User: How does a small helical binder cover a site where greasy leucines and valines lie among charged arginines and glutamates? The target is a bacterial nucleic acid-binding protein, and the binder is a 74-residue minibinder.

Target: MGTENVDRPAVADAGPLIHLHEVDALDQLGLFETLLVPKVVWQEATTAGRVPAAALRRLESVRQVDDPPAEQAVSFDLLDAGERACLRLCRHERIGLFLTDDLEAREAAQKEGIRPVGSLGIVLRANREGRLTKQTARRTLEALRDQSTLFVRPALVSRVIAKLKNG

Starting design: MSIAEIIKAILLRQFRRLLDAIAGEPDIVGAIRKVLSLVLSEAREVLGPEDWSELRQELMEEANRRYPEYDSSV

Here is the predicted structure of the unmutated complex.
């Protein structure tokens, strides 16, 4: 897991930015040497997600980038704008690593051969690589459970229901 | 509580919220199967095979408790 991603950029969706910030673990994104964040995702995380823009800018690995042009939207029809921008960026830039906490975005990434990693996985990797002790990783996971908005309720619930009604 | 146990609790909580969100769906069994597939796919990232299998069984039992139409033995 860790060694194959040392020199490769990743693309981040808003979920991990928001959820890791909520539990004071945003700095664990330093695991990734380069994180590209599409403009639409940055706007979501820093407005509705309440992640301070300054906190993202202090992370040396994080780079805000323009949203890629729309090319093929059919395979991403049920994803939101940020998720679509992330997956298009992965395709355009040939990036194989996508940070997301959205379950349908994970599925879409996997179908494209793009490896999804969520906030839970980021905390586990931080512990495995020695950035967090086991005790701190456990407390961070408990905070994700108890104190964060880690779930796909607003977007996933709507998409699950829409897929059932339309399919 | 071990890290794996915490992760299973998080994923079970997420699953319960999804089960509530699909209430009233005409094809409740199909909705349950989709939600189960999504959560178990995330579980593959963060759990080893024994913990994953244990979580799968727990999720199926939870779905049956909430929606008796769902036969967790299948």
């Amino acid at each position: 897991m860790g060694t194959e991603n040392v020199d490769r950029p990743a693309v981040a969706d808003a979920g991990p930015l928001i959820h890791l910030h909520e539990v004071d673990a945003l700095d664990q994104l330093g695991l990734f040497e380069t994180l590209l964040v599409p403009k639409v995702v940055w706007q979501e995380a820093t407005t509705a997600g309440r992640v301070p823009a300054a906190a993202l800018r202090r992370l040396e690995s994080v780079r805000q980038v323009d949203d890629p042009p729309a090319e093929q939207a059919v395979s991403f029809d049920l994803l939101d704008a940020g998720e679509r921008a992330c997956l298009r960026l992965c395709r355009h830039e040939r990036i194989g690593l996508f940070l997301t906490d959205d379950l349908e975005a994970r599925e879409a990434a996997q179908k494209e051969g793009i490896r999804p990693v969520g906030s839970l996985g980021i905390v586990l990797r931080a512990n495995r690589e020695g950035r967090l002790t086991k005790q701190t990783a456990r407390r961070t996971l408990e905070a994700l459970r108890d104190q964060s908005t880690l779930f796909v309720r607003p977007a996933l619930v709507s998409r699950v229901i829409a897929k059932l009604k339309n399919g | 509580m071990s890290i794996a146990e915490i992760i299973k609790a998080i994923l079970l909580r997420q699953f319960r919220r999804l089960l509530d969100a699909i209430a009233g769906e005409p094809d409740i069994v199909g909705a349950i199967r989709k939600v189960l597939s999504l959560v178990l796919s995330e579980a593959r990232e963060v759990l080893g095979p024994e913990d994953w299998s244990e979580l799968r069984q727990e999720l199926m039992e939870e779905a049956n408790r909430r929606y008796p139409e769902y036969d967790s033995s299948v």

Model: It has to bury nonpolar surface while leaving charged groups with partners or access to water. In the starting design, helix 1 lays isoleucines against target Leu120, Leu124 and Leu141, while helix 2 covers target Leu103 and forms salt bridges with Arg106 and Glu107. All structures and binding effects here are computed, not measured, and may be mistaken. Each design is compared with the best so far, called the reference.

User: Is I7W likely to hurt the interaction with the target?

Model: Yes, it is predicted to hurt it badly. Binder Ile7, in helix 1, rests against target Leu124 and Leu141. With tryptophan there, the binder cannot be placed reliably, so the new contacts are unknown. The double ring is plausibly too big for that space. The starting design remains the reference.

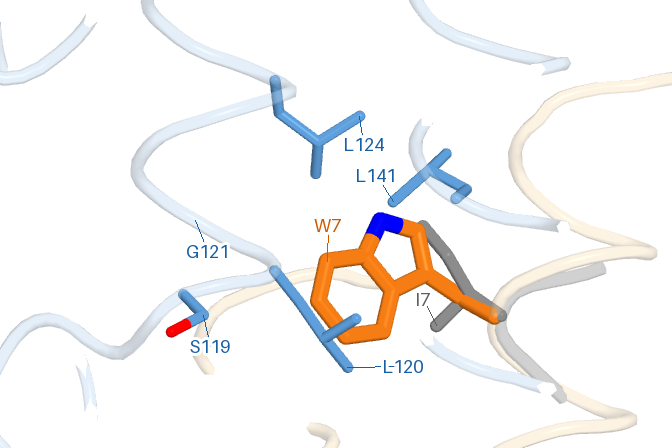
I7W is overlaid on the starting pose, with the old side chain in gray, the new one in orange and target residues, including Leu120, Leu124 and Leu141, in blue. Throughout, dashed lines are the polar contacts of just the one model drawn; some don't hold up in repeat predictions, and the text doesn't count them.

User: After I6M+E45I, does the binder bind more or less avidly?

Model: Far less avidly, the prediction suggests. Binder Ile6 touches target Arg138, Leu141 and Glu142. Binder Glu45, in helix 2, forms a salt bridge with target Arg106, leans on Val117 and hydrogen-bonds to the Gly118 backbone. The edited binder has no dependable bound arrangement. Isoleucine cannot make either polar interaction, a likely cost, though the methionine may contribute. Neither edit is kept.

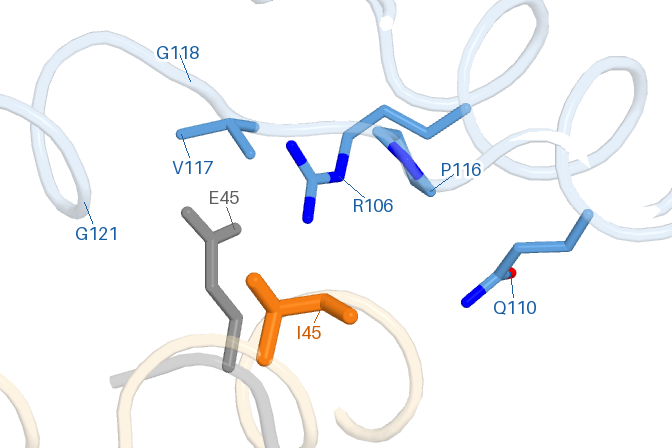
E45I is shown with target Arg106, Val117 and Gly118.

User: In short, what is the expected effect of E25V on binding?

Model: It is expected to have essentially no effect. Binder Glu25 sits in a loop against target Ile161, and valine keeps that contact, while binder Ile3 picks up target Lys134. The negative charge appears dispensable here. The reference stands.

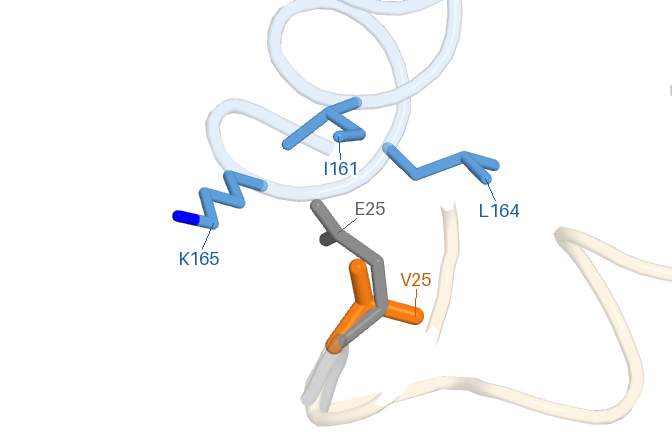
E25V is shown with target Ile161, Leu164 and Lys165.

User: Tell me whether I6M+L38M affects binding.

Model: It seems to: predicted binding weakens. Binder Met6 keeps target Leu141 and Glu142 but loses Arg138, as does binder Ile3. In helix 2, Met38 retains leucine's contacts with target Leu103 and Glu104 but trades Glu107 for Val160. Binder Leu11 and Lys34 gain contacts, evidently without compensating. Flexible methionine may fit less snugly than a branched side chain, but this pair cannot show which edit is responsible. Both are dropped.

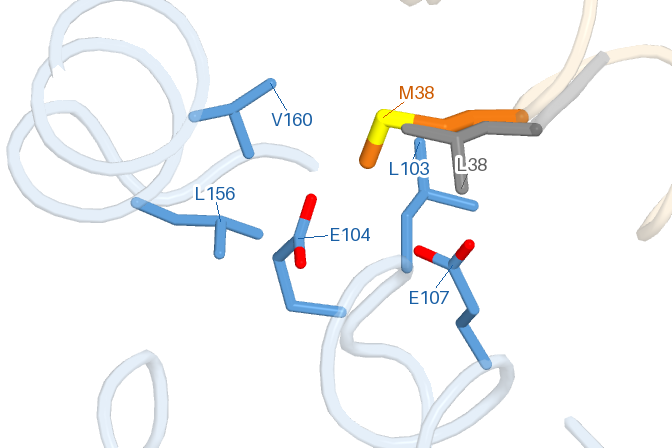
L38M is shown with target Leu103, Glu104, Glu107 and Val160.

User: Would V39Y strengthen the binder's grip?

Model: No, the modelled grip is much weaker. Binder Val39, in helix 2, only grazes target Leu103. Tyrosine merely brushes Leu103 and Phe151, and binder Ile3 loses target Arg138. These small shifts do not explain so large a drop, though the ring may be hard to accommodate. Valine stays.

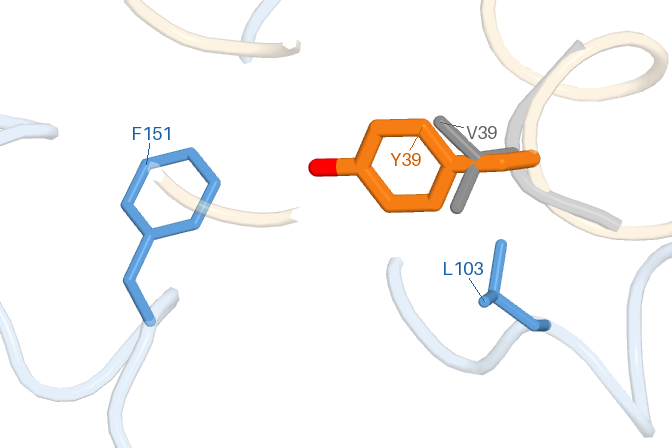
V39Y is shown with target Leu103 and Phe151.

User: Is E25R+L38M likely to harm the interaction?

Model: No, the predicted interaction stays about the same. Binder position 25 exchanges contact with target Ile161 for a hydrogen bond to the Leu164 backbone. Binder Met38 keeps target Leu103 and reaches Val160, leaving Glu104 and Glu107. This hints that I6M is the costly part of I6M+L38M, although the arginine could be masking a loss here. The reference is unchanged.

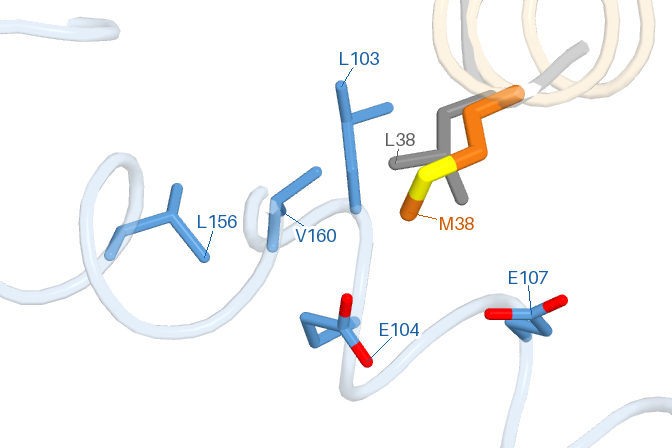
L38M is shown among target Leu103, Glu107, Leu156 and Val160.

User: With I6W, is binding more or less avid?

Model: Much less avid, by prediction. Binder Trp6 still meets target Arg138 and Glu142, but gives up Leu141 for Arg145. Binder Ile3 shifts from target Arg138 to Lys134, and binder Leu11 and Leu18 gain contacts. The ring may be unable to settle against Leu141 as isoleucine does, disturbing how helix 1 sits. Isoleucine stays.

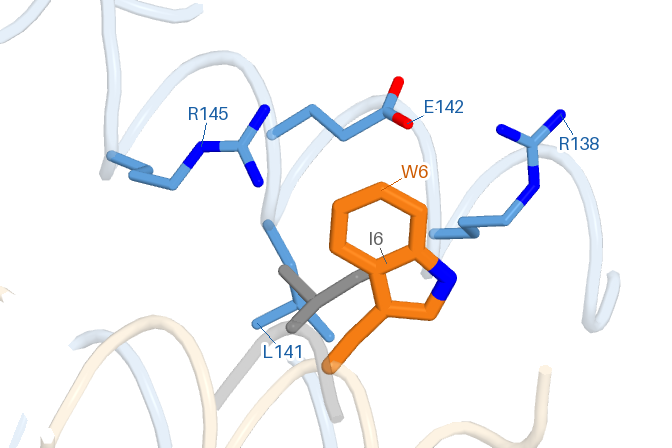
I6W is shown with target Arg138, Leu141, Glu142 and Arg145.

User: What effect should I expect from I10M+V39F?

Model: The pair is expected to diminish binding. In helix 1, Met10 adds target Leu144 and Phe151 to isoleucine's partners, Leu120 and Arg145. Binder Phe39 now presses on target Leu103, but binder Arg13 loses its hydrogen bond to the target Arg145 backbone. That loss, or a ring at position 39 as in V39Y, may outweigh the extra packing. Neither edit is carried forward.

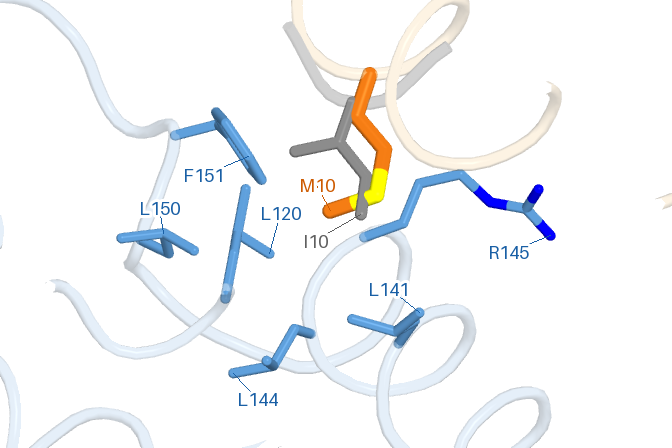
I10M is shown with target Leu120, Leu144, Arg145 and Phe151.

User: Tell me whether L38F changes how the binder binds.

Model: It appears to: computed binding weakens sharply. Binder Leu38 lies against target Leu103, Glu104 and Glu107, whereas phenylalanine keeps only Leu103. Binder Lys34 also loses its salt bridge to target Glu107, and binder Ser41 its hydrogen bond to target Gln110. Both sit about a helical turn from position 38, so the rigid ring probably pries them from their partners. Leucine stays.

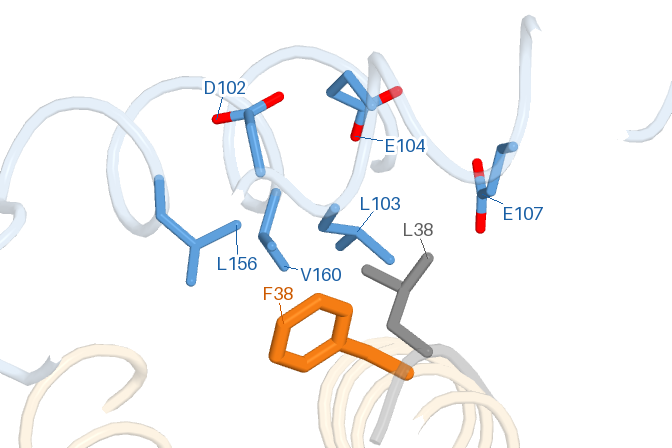
L38F is shown with target Leu103, Glu104 and Glu107.

User: Would I3M tighten the hold on the target?

Model: Yes, it is predicted to strengthen binding. Binder Ile3, near the start of helix 1, touches target Arg138 and Leu141. Methionine keeps both and adds Ala137. Its longer, unbranched chain seems to reach nonpolar surface that isoleucine misses. This design becomes the reference.

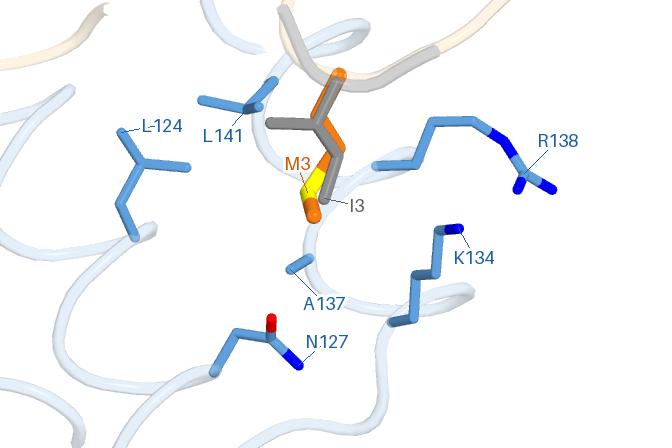
I3M is shown with target Ala137, Arg138 and Leu141.

User: Is E42Q+P49E likely to hurt the interaction?

Model: No, it is predicted to help. Binder Gln42, in helix 2, lies on target Leu103 and Arg106 just as glutamate does, and binder Arg17 gains contact with target Val152. In the starting design, Glu42 is close to target Asp101, so removing its charge may ease repulsion while preserving shape. Binder position 49, in helix 3, has no stable target contact before or after, though replacing proline could favor the helix. The contributions cannot be separated, and both edits join I3M in the reference.

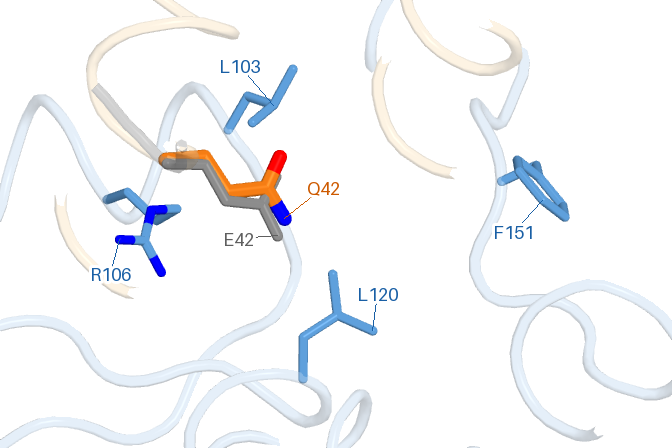
E42Q is shown with target Leu103, Arg106, Leu120 and Phe151.

User: After A31V+K34Y, does it bind more or less avidly?

Model: Apparently neither; predicted binding looks about unchanged. Binder Val31 touches target Leu164, as alanine does. Binder Lys34 pairs with target Glu107 but also sits near the positive Lys163. Tyrosine instead hydrogen-bonds to target Glu104, Glu107 and Lys163 and reaches Val160. These gains may simply balance the lost salt bridge. The reference stands.

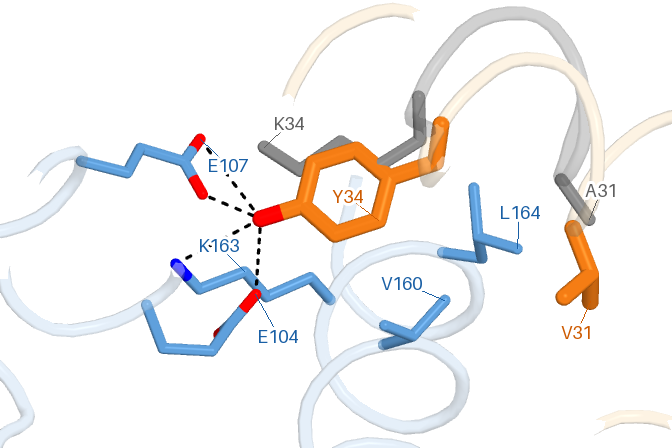
A31V+K34Y is shown with target Glu104, Glu107, Lys163 and Leu164.

User: Briefly, what is the expected effect of M3F+A31S?

Model: No appreciable effect is expected. Binder Phe3 keeps methionine's partners and adds target Leu124, Asn127 and Lys134, while binder Ser31 loses most of alanine's contact with target Leu164. A gain and a loss may cancel, or both may be minor. Position 3 seems to have room for a ring, but neither edit is adopted.

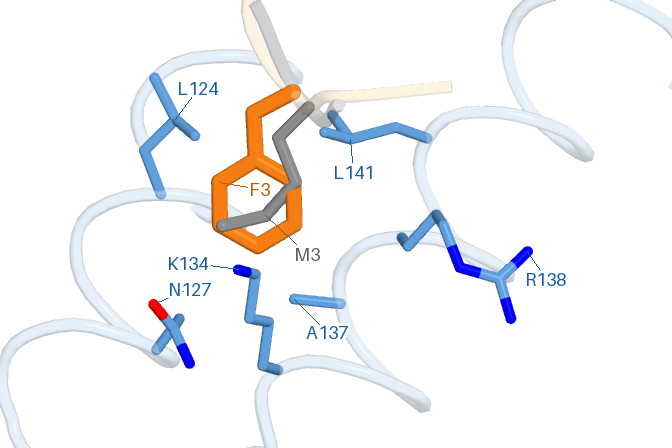
M3F is shown with target Leu124, Asn127, Lys134 and Leu141.

User: Tell me whether L11F+V46F affects binding.

Model: It seems to: modelled binding weakens greatly. Binder Phe11 presses on target Leu120, which leucine only skims. Binder Phe46, in helix 2, adds target Gly121 to valine's partners, Leu120 and Leu124. Meanwhile, binder Ile7 loses target Leu141, and binder Leu18 loses target Leu156. Two rings converging on Leu120 may crowd helix 1 out of position, though either could be the main cause. Both are dropped.

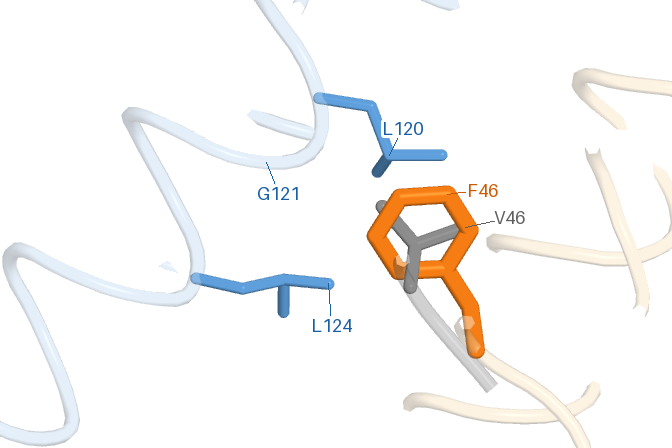
V46F is shown with target Leu120, Gly121 and Leu124.

User: Would M3N+I6L strengthen the grip?

Model: No, the predicted grip weakens. Binder Asn3 keeps target Leu141 but loses Ala137 and Arg138, and binder Leu6 trades target Arg138 for Arg145. A new backbone hydrogen bond from binder Met1 to target Arg138 does not appear to make up the difference. Short, polar asparagine probably covers this patch poorly, although I6L may share the cost. The reference stands.

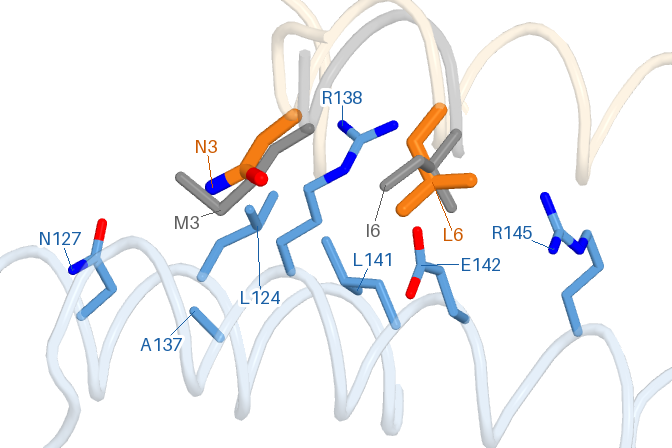
M3N+I6L is shown with target Ala137, Arg138, Leu141 and Arg145.

User: Is M3Q+R17S likely to impair the interaction?

Model: Yes, the prediction is that it does. Binder Gln3 touches target Leu124 and Leu141 and hydrogen-bonds to Asn127, but leaves Ala137 and Arg138. Further along helix 1, Ser17 loses arginine's contacts with target Phe151 and Val152. Reduced nonpolar burial at either position could account for the result. Neither edit is kept.

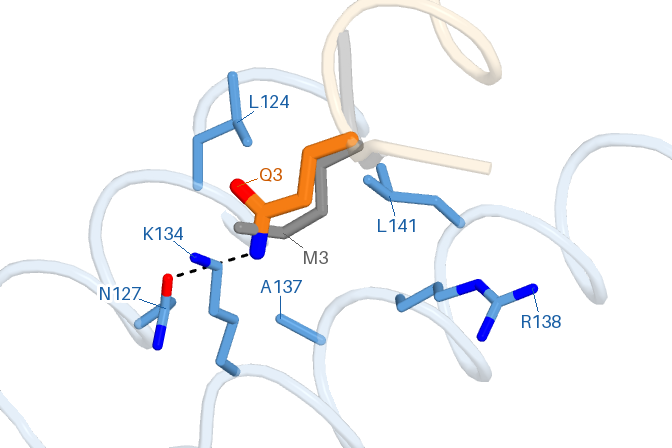
M3Q is shown with target Leu124, Asn127, Ala137 and Leu141.

User: Which design is best overall?

Model: I3M+E42Q+P49E, which is predicted to bind far better than the starting design and has a confidently modelled interface.

Its sequence: MSMAEIIKAILLRQFRRLLDAIAGEPDIVGAIRKVLSLVLSQAREVLGEEDWSELRQELMEEANRRYPEYDSSV

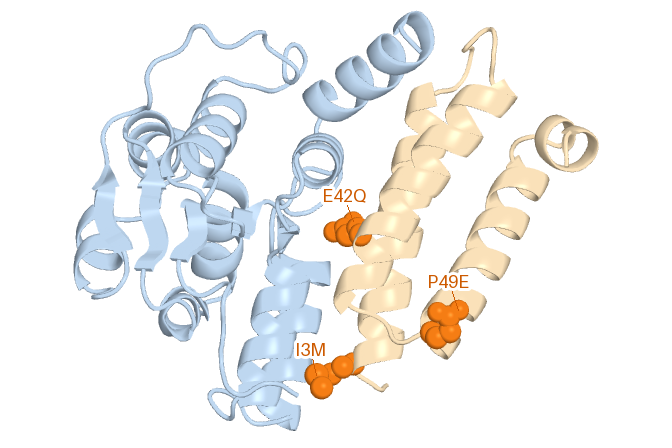
The final complex shows the target in pale blue and the binder in pale orange, with binder Met3, Gln42 and Glu49 as orange spheres.

User: What does this target want from a binder?

Model: The predictions favor a closely fitted aliphatic core. Binder Met3, Ile6 and Ile7 surround target Leu141, binder Ile10 and Val46 cover target Leu120, and binder Leu38 rests on target Leu103. Position 3 does well with a long nonpolar side chain and appears to tolerate a ring. Binder Arg17 and Leu18 extend the packing to target Val152.

Around that core, the favored design pairs binder Glu45 with target Arg106 and the Gly118 backbone, and binder Ser41 with target Gln110. Position 34 offers target Glu107 a salt bridge or hydrogen bond. Neutral Gln42 together with Glu49 is preferred to the original binder pair, while loop position 25 is permissive.

The predictions argue against aromatic rings at binder positions 6, 7, 38 and 39. Less certainly, because the edits come in pairs, they also disfavor rings at 11 and 46, polar amides at 3, and giving up Glu45 or Arg17. Extra contacts offer little predicted benefit when they displace the packing and polar bonds already in place.